Interviewer: What surface does the binder cover?

Designer: A patch of helices and loops on a bacterial helix-turn-helix protein, mixing charged and nonpolar side chains. All structures and binding effects here are predictions, and experiments might show otherwise.

Interviewer: The target is: MSQTGLGVALKTLRERRTLSLREIGQLSSVDHAYVHRLESGEKANPSPDLIEKLLRVLKPIERDAALVMWLVDHAEADSRLVEFVLNEPSITIDIFSAAAGVRHRGNARPDPATLIARIKRAFEDEDEDEDEDEDEDEDEDD

The starting antibody Fv, numbered sequentially along each chain, is: VH: QITLKESGPTLVKPTQTLTLTCTFSGFSLSTSYVRVSWIRQPPGKALEWLALIRRDDKKENNPSLKSRLTVTKDTSKNQVVLTMTNMDPVDTATYYCARTGYSYAFDYWGQGTLVTVSS VL: DIQMTQSPSSLSTSVGDRVTITCRASQGISDDLAWYQQKPGKAPKLLIYEASRLQSGVASRFSGSGSGTDFTFTISSLQPEDVATYFCQQGYDPPTTFGQGTKLEIK

A model of the two together, with the target as the first chain:
């Protein structure tokens, strides 16, 4: 099974706290084998109650908690983008979710830093310019 | 912009019940992953954490005060309410509401409200 | 409850000086340590979280280090606006608890 965005996020946050799978399982009262399967991508769609138990132990800042909860509902998110954003706390959840929604063909996905820079520019242009004729696109695509 | 503001009485008598309301803007308890806590500071003394309300409506409270504290939320009004029973002069303090994610690092605070407990 | 002990209780120094404040926890708290600044009559302001991570919008002259039980807060070059009380807080085990504070003044 390929690793999911949620799996990358959970593993990254657990390792930042220097917790083993057994330790997070004991502290959260979640089966550590199930945590392993979430991290590997073997399991998906955990219940909200289970994620809450993990987050109380992981103690992420608000941005990272929002990222985890968003990823529960968005199985298609690129795990490389997730890993990049987790290491850049200044990137808001709004910028992340916009970047994650960009559609790509085949292997033409830009690197995460380039994608994020494009999204940030699009947000800045909309805030500074009240363009009456601006297209009402759903996403900021490359 | 994120703001929080405490409101309620500034003077209560011993044995009375204190009710304080935290009204906030710039975030929502239903659409963000934050929690709001109550924290107090007696004049010239250290801050003391009182309680918070979780997303699932369960509360966490300081065990030294647990029987006296009730915390509730009204997500539609962007409010968190603290109730503290049997007030005593030693409870005189500035009361703050503050927010955090799943950590206990409080990134935004209200201005505080001084509550004086005296006859 | 986990007790947080700060040192020194007060400090008077000059603009441009390096300021160091220490915080000791009564048991290991990993890196679940925050530092706050509080000016008279104002709410606390978060400066450092997770022992060493700078809060967004906070000047880079502020820093923190340590893990376990011994933590250090540093102002690399004291500025006039840094006159305040500084205190630590553990977020490891409820109830979260705060140090008594260090009052910083300029000579």
């Amino acid at each position: 099974m390929s690793q999911t965005g949620l799996g990358v996020a959970l593993k990254t946050l657990r390792e930042r706290r220097t917790l083993s799978l057994r330790e997070i399982g004991q502290l959260s009262s979640v089966d550590h084998a199930y945590v392993h399967r979430l991290e590997s991508g073997e399991k998906a769609n955990p219940s909200p109650d289970l994620i809450e138990k993990l987050l109380r132990v992981l103690k992420p800042i608000e941005r990272d908690a929002a990222l985890v909860m968003w990823l529960v509902d968005h199985a298609e998110a690129d795990s490389r983008l997730v890993e990049f954003v987790l290491n850049e706390p200044s990137i808001t959840i709004d910028i992340f979710s916009a970047a994650a929604g960009v559609r790509h063909r085949g292997n033409a996905r830009p690197d995460p830093a380039t994608l994020i820079a494009r999204i940030k520019r699009a947000f800045e242009d909309e805030d500074e310019d009240e363009d009456e004729d601006e297209d009402e696109d759903e996403d900021e695509d490359d | 912009q994120i703001t929080l503001k405490e409101s309620g009485p500034t003077l209560v008598k011993p044995t009375q019940t204190l009710t304080l309301t935290c009204t906030f803007s710039g975030f929502s308890l239903s659409t963000s992953y934050v929690r709001v806590s109550w924290i107090r500071q007696p004049p010239g003394k250290a801050l003391e954490w009182l309680a918070l309300i979780r997303r699932d409506d369960k509360k966490e409270n300081n065990p030294s005060l647990k029987s006296r504290l009730t915390v509730t939320k009204d997500t539609s009004k962007n409010q968190v309410v603290l109730t503290m029973t049997n007030m005593d002069p030693v409870d005189t303090a500035t009361y703050y509401c503050a927010r955090t994610g799943y950590s206990y690092a409080f990134d935004y605070w209200g201005q505080g409200t001084l509550v004086t407990v005296s006859s | 409850d986990i007790q947080m002990t700060q040192s020194p209780s007060s400090l008077s120094t000059s603009v441009g000086d390096r300021v160091t404040i220490t915080c000791r926890a009564s048991q290991g708290i990993s890196d679940d340590l925050a530092w706050y600044q509080q000016k008279p009559g104002k709410a606390p302001k978060l400066l450092i979280y997770e022992a060493s991570r700078l809060q967004s919008g906070v000047a880079s002259r502020f820093s923190g280090s340590g893990s376990g039980t011994d933590f250090t807060f540093t102002i690399s070059s004291l500025q006039p606006e840094d006159v305040a009380t500084y205190f630590c807080q553990q977020g490891y085990d409820p109830p979260t608890t705060f140090g008594q504070g260090t009052k910083l003044e300029i000579k």

What do heavy-chain Tyr33Arg and Val34Thr do?

Designer: Tyr33 rests against target Ala65, Ala66 and Met69, and Val34 against Glu62. The pair brings a large predicted loss, with no reliable placement of the binder. Arginine may suit that nonpolar patch poorly, but either mutation could be responsible.

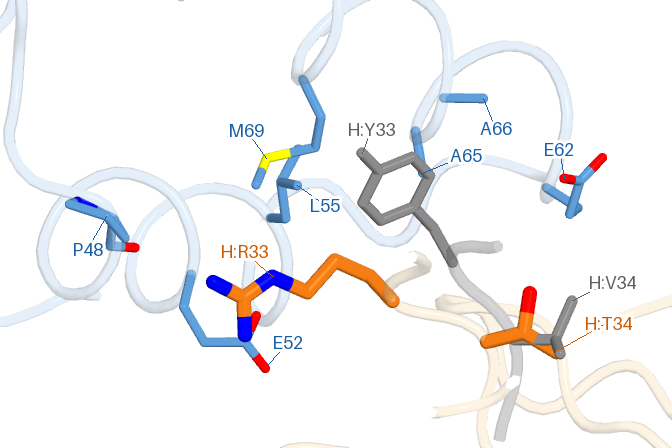
Heavy-chain Tyr33Arg and Val34Thr near target Glu62, Ala65 and Met69, with old side chains gray, new ones orange and target residues blue. In every panel, a dashed line is a polar contact in that particular model; the text counts only contacts that most of the models share.

Interviewer: And heavy-chain Gly101Trp with Tyr102Trp?

Designer: Gly101 grazes target Pro60 and Glu62. Tyr102 hydrogen-bonds to target Glu52 and the Pro60 backbone, and contacts Leu55, Arg56, Lys59 and Ala65. The predicted loss is large, leaving no dependable pose. Two tryptophans probably overcrowd the site.

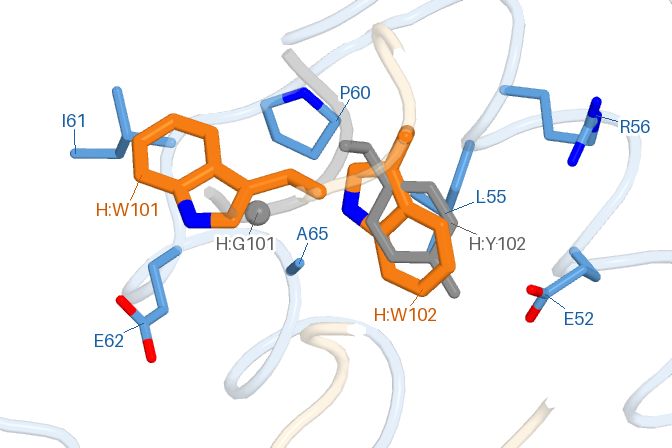
Heavy-chain Gly101Trp and Tyr102Trp near target Glu52, Leu55 and Pro60.

Interviewer: What about heavy-chain Ser32Gly?

Designer: Ser32 has no stable target contact. A large predicted gain makes this the best design so far. Gly32 brushes target Met69 and the binder shifts, bringing heavy-chain Arg35 and Arg54 against target Glu52 while some other contacts go. Glycine's backbone freedom may let the loop settle differently.

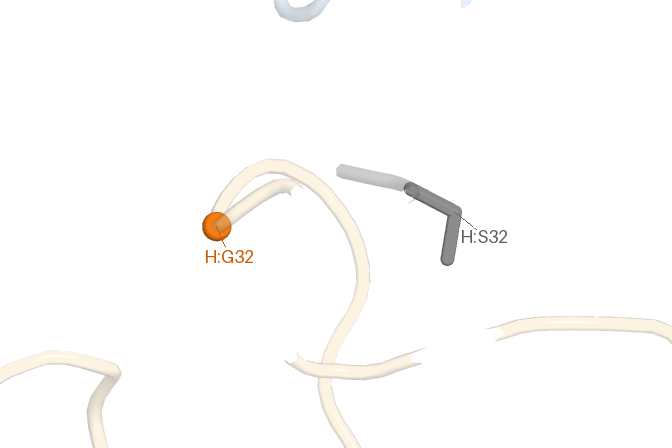
Heavy-chain Ser32Gly, with the old binder overlaid on the new pose.

Interviewer: On that design, heavy-chain Ser103Asn with light-chain Tyr92Lys?

Designer: Ser103 lightly touches target Lys59 and Pro60, and Tyr92's backbone hydrogen-bonds to Lys59. This trial gives a predicted loss. Neither new residue holds a steady contact, suggesting a looser grip around Lys59.

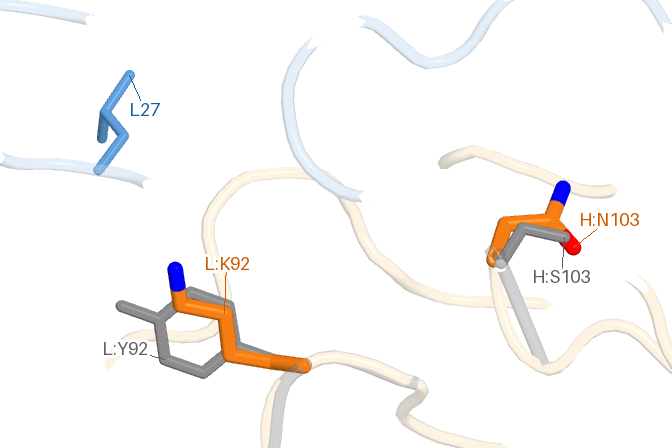
Heavy-chain Ser103Asn and light-chain Tyr92Lys, with target Leu27.

Interviewer: Heavy-chain Arg55Trp with light-chain Tyr92Trp?

Designer: Arg55 skims target Met69, and Tyr92 has its backbone bond to Lys59. The result is a predicted loss. Trp92 keeps that bond and Trp55 grazes target Glu52, but the binder shifts and heavy-chain Tyr33 leaves target Glu62 and Ala65, perhaps to accommodate the bulk.

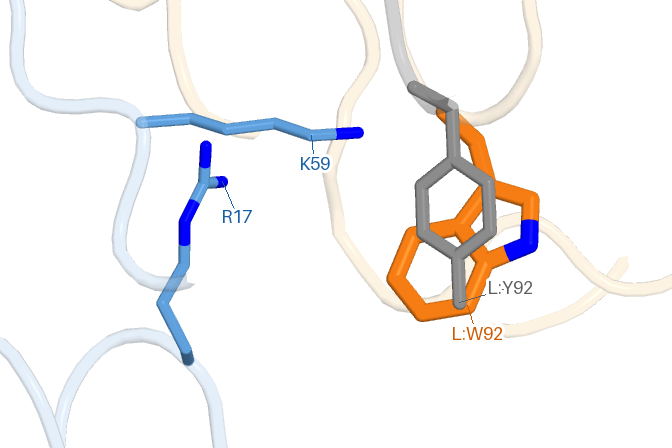
Light-chain Tyr92Trp beside target Arg17 and Lys59.

Interviewer: Heavy-chain Arg35Asp with light-chain Tyr92Lys?

Designer: Arg35 forms a salt bridge with target Glu52, and Tyr92 bonds to Lys59. There is a predicted gain, and both mutations carry forward. In a shifted pose, Asp35 pairs with target Arg56, Lys92 keeps the backbone bond, and heavy-chain Phe27 reaches target Glu62. The new charge pairing plausibly helps, though this trial cannot separate the two mutations.

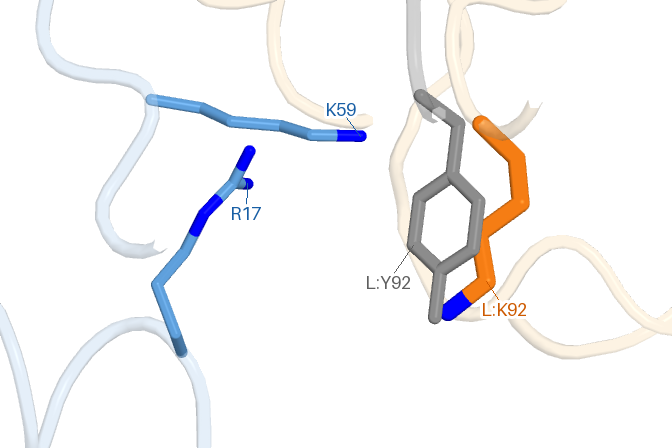
Light-chain Tyr92Lys beside target Arg17 and Lys59.

Interviewer: How does heavy-chain Arg54Trp fare?

Designer: Arg54 lies against target Arg56 despite their like charges. Replacing it causes a large predicted loss. Tryptophan still contacts Arg56, but the heavy-chain Asp35 salt bridge disappears, which may outweigh any relief from repulsion.

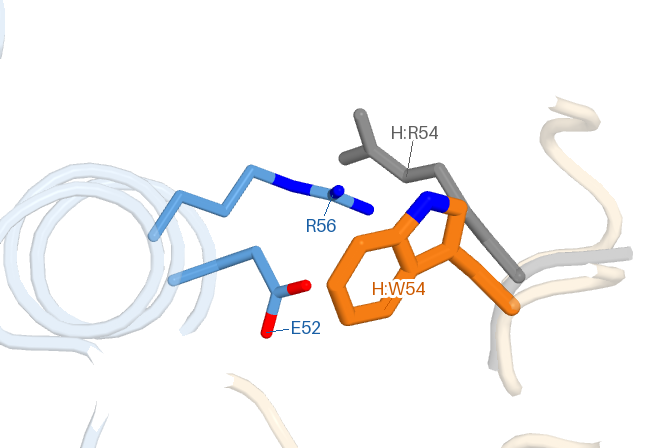
Heavy-chain Arg54Trp near target Glu52 and Arg56.

Interviewer: And heavy-chain Arg54Leu with Lys59Asn?

Designer: Arg54 contacts target Arg56, while the heavy chain's own Lys59 has no lasting target contact. Again the predicted loss is large. Leucine hardly reaches Arg56, asparagine makes no steady contact, and heavy-chain Arg55 now sits near Arg56's like charge. Arg54 may help organize this charged cluster.

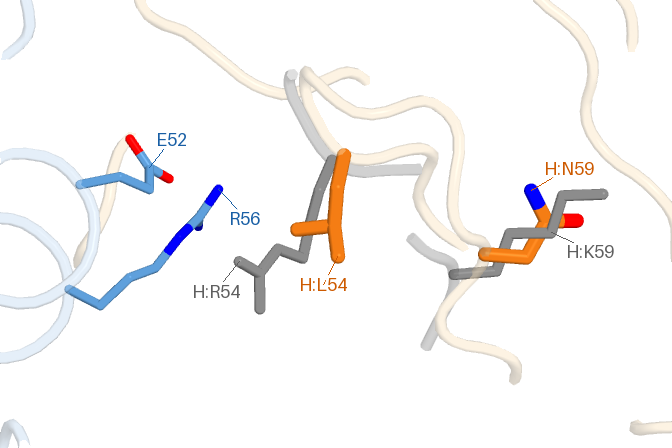
Heavy-chain Arg54Leu and Lys59Asn, with target Glu52 and Arg56.

Interviewer: What of light-chain Tyr49Val?

Designer: This framework tyrosine leans on target Ile61. The mutation yields a predicted loss. Valine loses the contact, probably because it is too short, although light-chain Glu50 now touches Ile61.

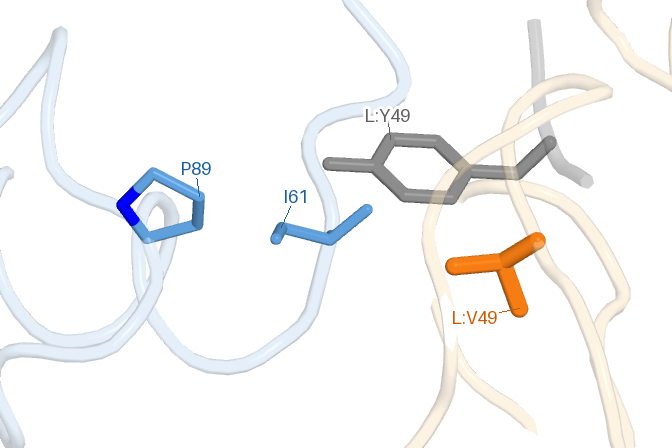
Light-chain Tyr49Val near target Ile61 and Pro89.

Interviewer: Light-chain Tyr49Leu with heavy-chain Arg55Lys?

Designer: In the best design so far, Tyr49 meets target Ile61 and Arg55 forms a salt bridge with Glu52. A predicted loss follows. Leucine still reaches Ile61, but lysine loses the bridge. That may be the cost, though leucine could also be an imperfect substitute for the ring.

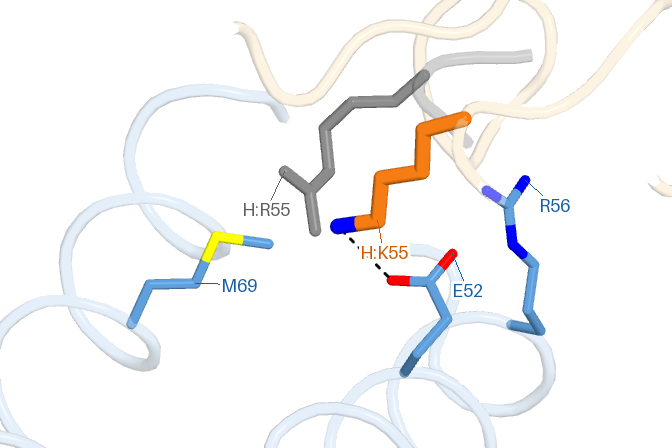
Heavy-chain Arg55Lys with target Glu52, Arg56 and Met69.

Interviewer: Heavy-chain Tyr102Gln?

Designer: Tyr102 hydrogen-bonds to target Glu52 and nestles among Leu55, Arg56, Lys59, Pro60 and Ala65. This mutation alone produces a large predicted loss, and the binder cannot be placed with confidence. Glutamine can hydrogen-bond, but presumably cannot replace the ring's broad surface.

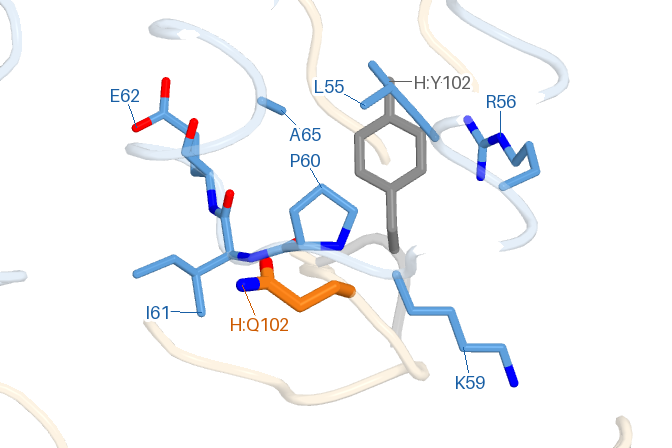
Heavy-chain Tyr102Gln overlaid on the earlier pose, near target Leu55, Arg56 and Pro60.

Interviewer: Heavy-chain Thr100Ser with Ser103Asn?

Designer: Thr100 has no persistent target contact, and Ser103 sits against target Lys59. The pair earns a predicted gain and is kept. Ser100 remains out of steady contact, Asn103 stays on Lys59, and heavy-chain Tyr102 regains its backbone bond to target Pro60 while leaving Ala65. A subtle loop adjustment may explain it. Ser103Asn was also in an earlier losing pair, so it cannot simply take the credit.

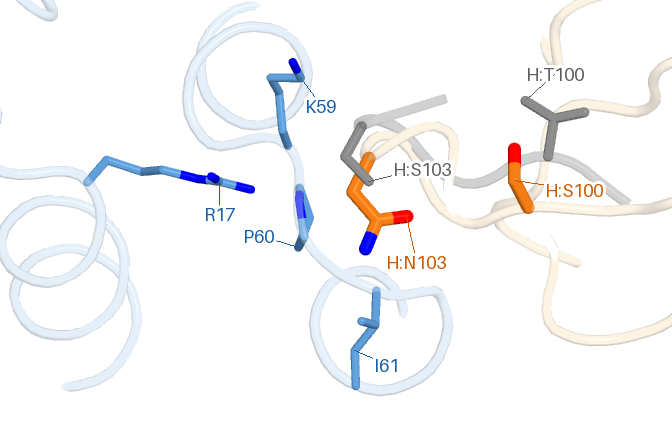
Heavy-chain Thr100Ser and Ser103Asn near target Lys59, Pro60 and Ile61.

Interviewer: Heavy-chain Gly101Val with light-chain Arg53Lys?

Designer: Gly101 just brushes target Pro60, Ile61 and Glu62, and Arg53 lies against Arg16. Together the mutations give a large predicted loss. Val101 presses on Glu62, Lys53 loses contact, and the binder shifts, separating heavy-chain Phe27 and Val34 from Glu62. As with tryptophan, position 101 may lack room, but neither trial isolates it.

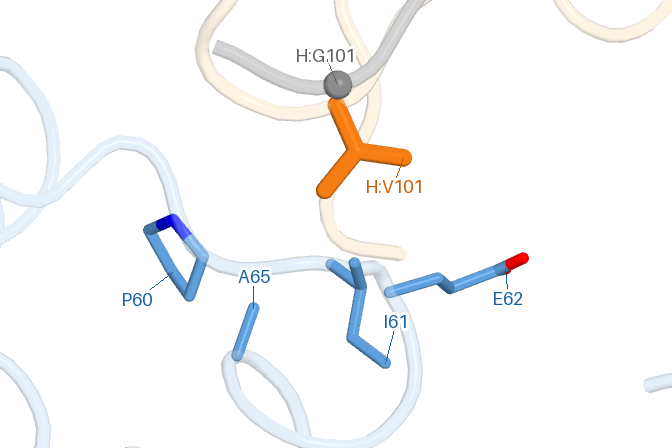
Heavy-chain Gly101Val near target Pro60, Ile61 and Glu62.

Interviewer: And heavy-chain Asp35Arg?

Designer: Asp35 pairs with target Arg56. Restoring arginine brings a large predicted loss. It bridges to target Glu52 instead, and the shifted binder loses the heavy-chain Phe27 and Val34 contacts with Glu62. This isolates aspartate's value here, and suggests that pairing with Arg56 supports a more favorable pose.

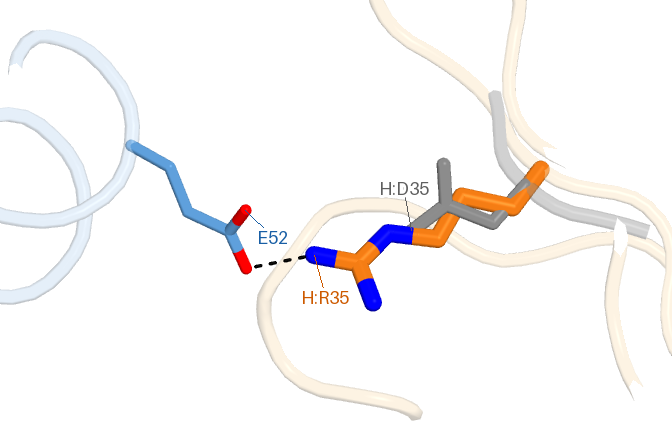
Heavy-chain Asp35Arg beside target Glu52.

Interviewer: Which design is best overall?

Designer: The one carrying heavy-chain Ser32Gly, Arg35Asp, Thr100Ser and Ser103Asn with light-chain Tyr92Lys. It shows a large predicted gain over the start, with a confidently modelled interface. Its sequence is: VH: QITLKESGPTLVKPTQTLTLTCTFSGFSLSTGYVDVSWIRQPPGKALEWLALIRRDDKKENNPSLKSRLTVTKDTSKNQVVLTMTNMDPVDTATYYCARSGYNYAFDYWGQGTLVTVSS VL: DIQMTQSPSSLSTSVGDRVTITCRASQGISDDLAWYQQKPGKAPKLLIYEASRLQSGVASRFSGSGSGTDFTFTISSLQPEDVATYFCQQGKDPPTTFGQGTKLEIK

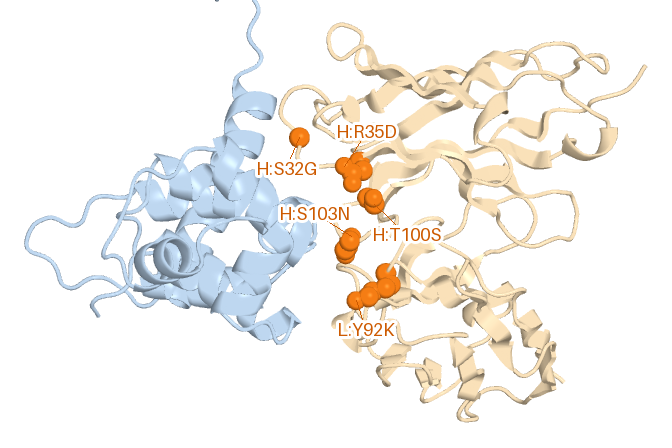
The final complex, with the target pale blue, the binder pale orange and the changed side chains as orange spheres.

Interviewer: So what does this target want from a binder?

Designer: In the heavy chain, the predictions favor tyrosine at 102 between target Glu52 and Pro60, aspartate at 35 facing target Arg56, arginine at 54 despite its charge, and glycine at 32. They also favor keeping Tyr33 and Val34 against the target helix spanning Glu62 to Met69, and combining Ser100 with Asn103.

In the light chain, they favor tyrosine at 49 on target Ile61. The best design also surrounds target Arg17 with light-chain Asp31, Asp32 and Glu50, and holds target Lys59 through Asp32 and the backbones of 91 and 92.

The predictions argue against crowding heavy-chain 101 and 102, removing contacting aromatic rings, or assuming that lysine can stand in for an interface arginine.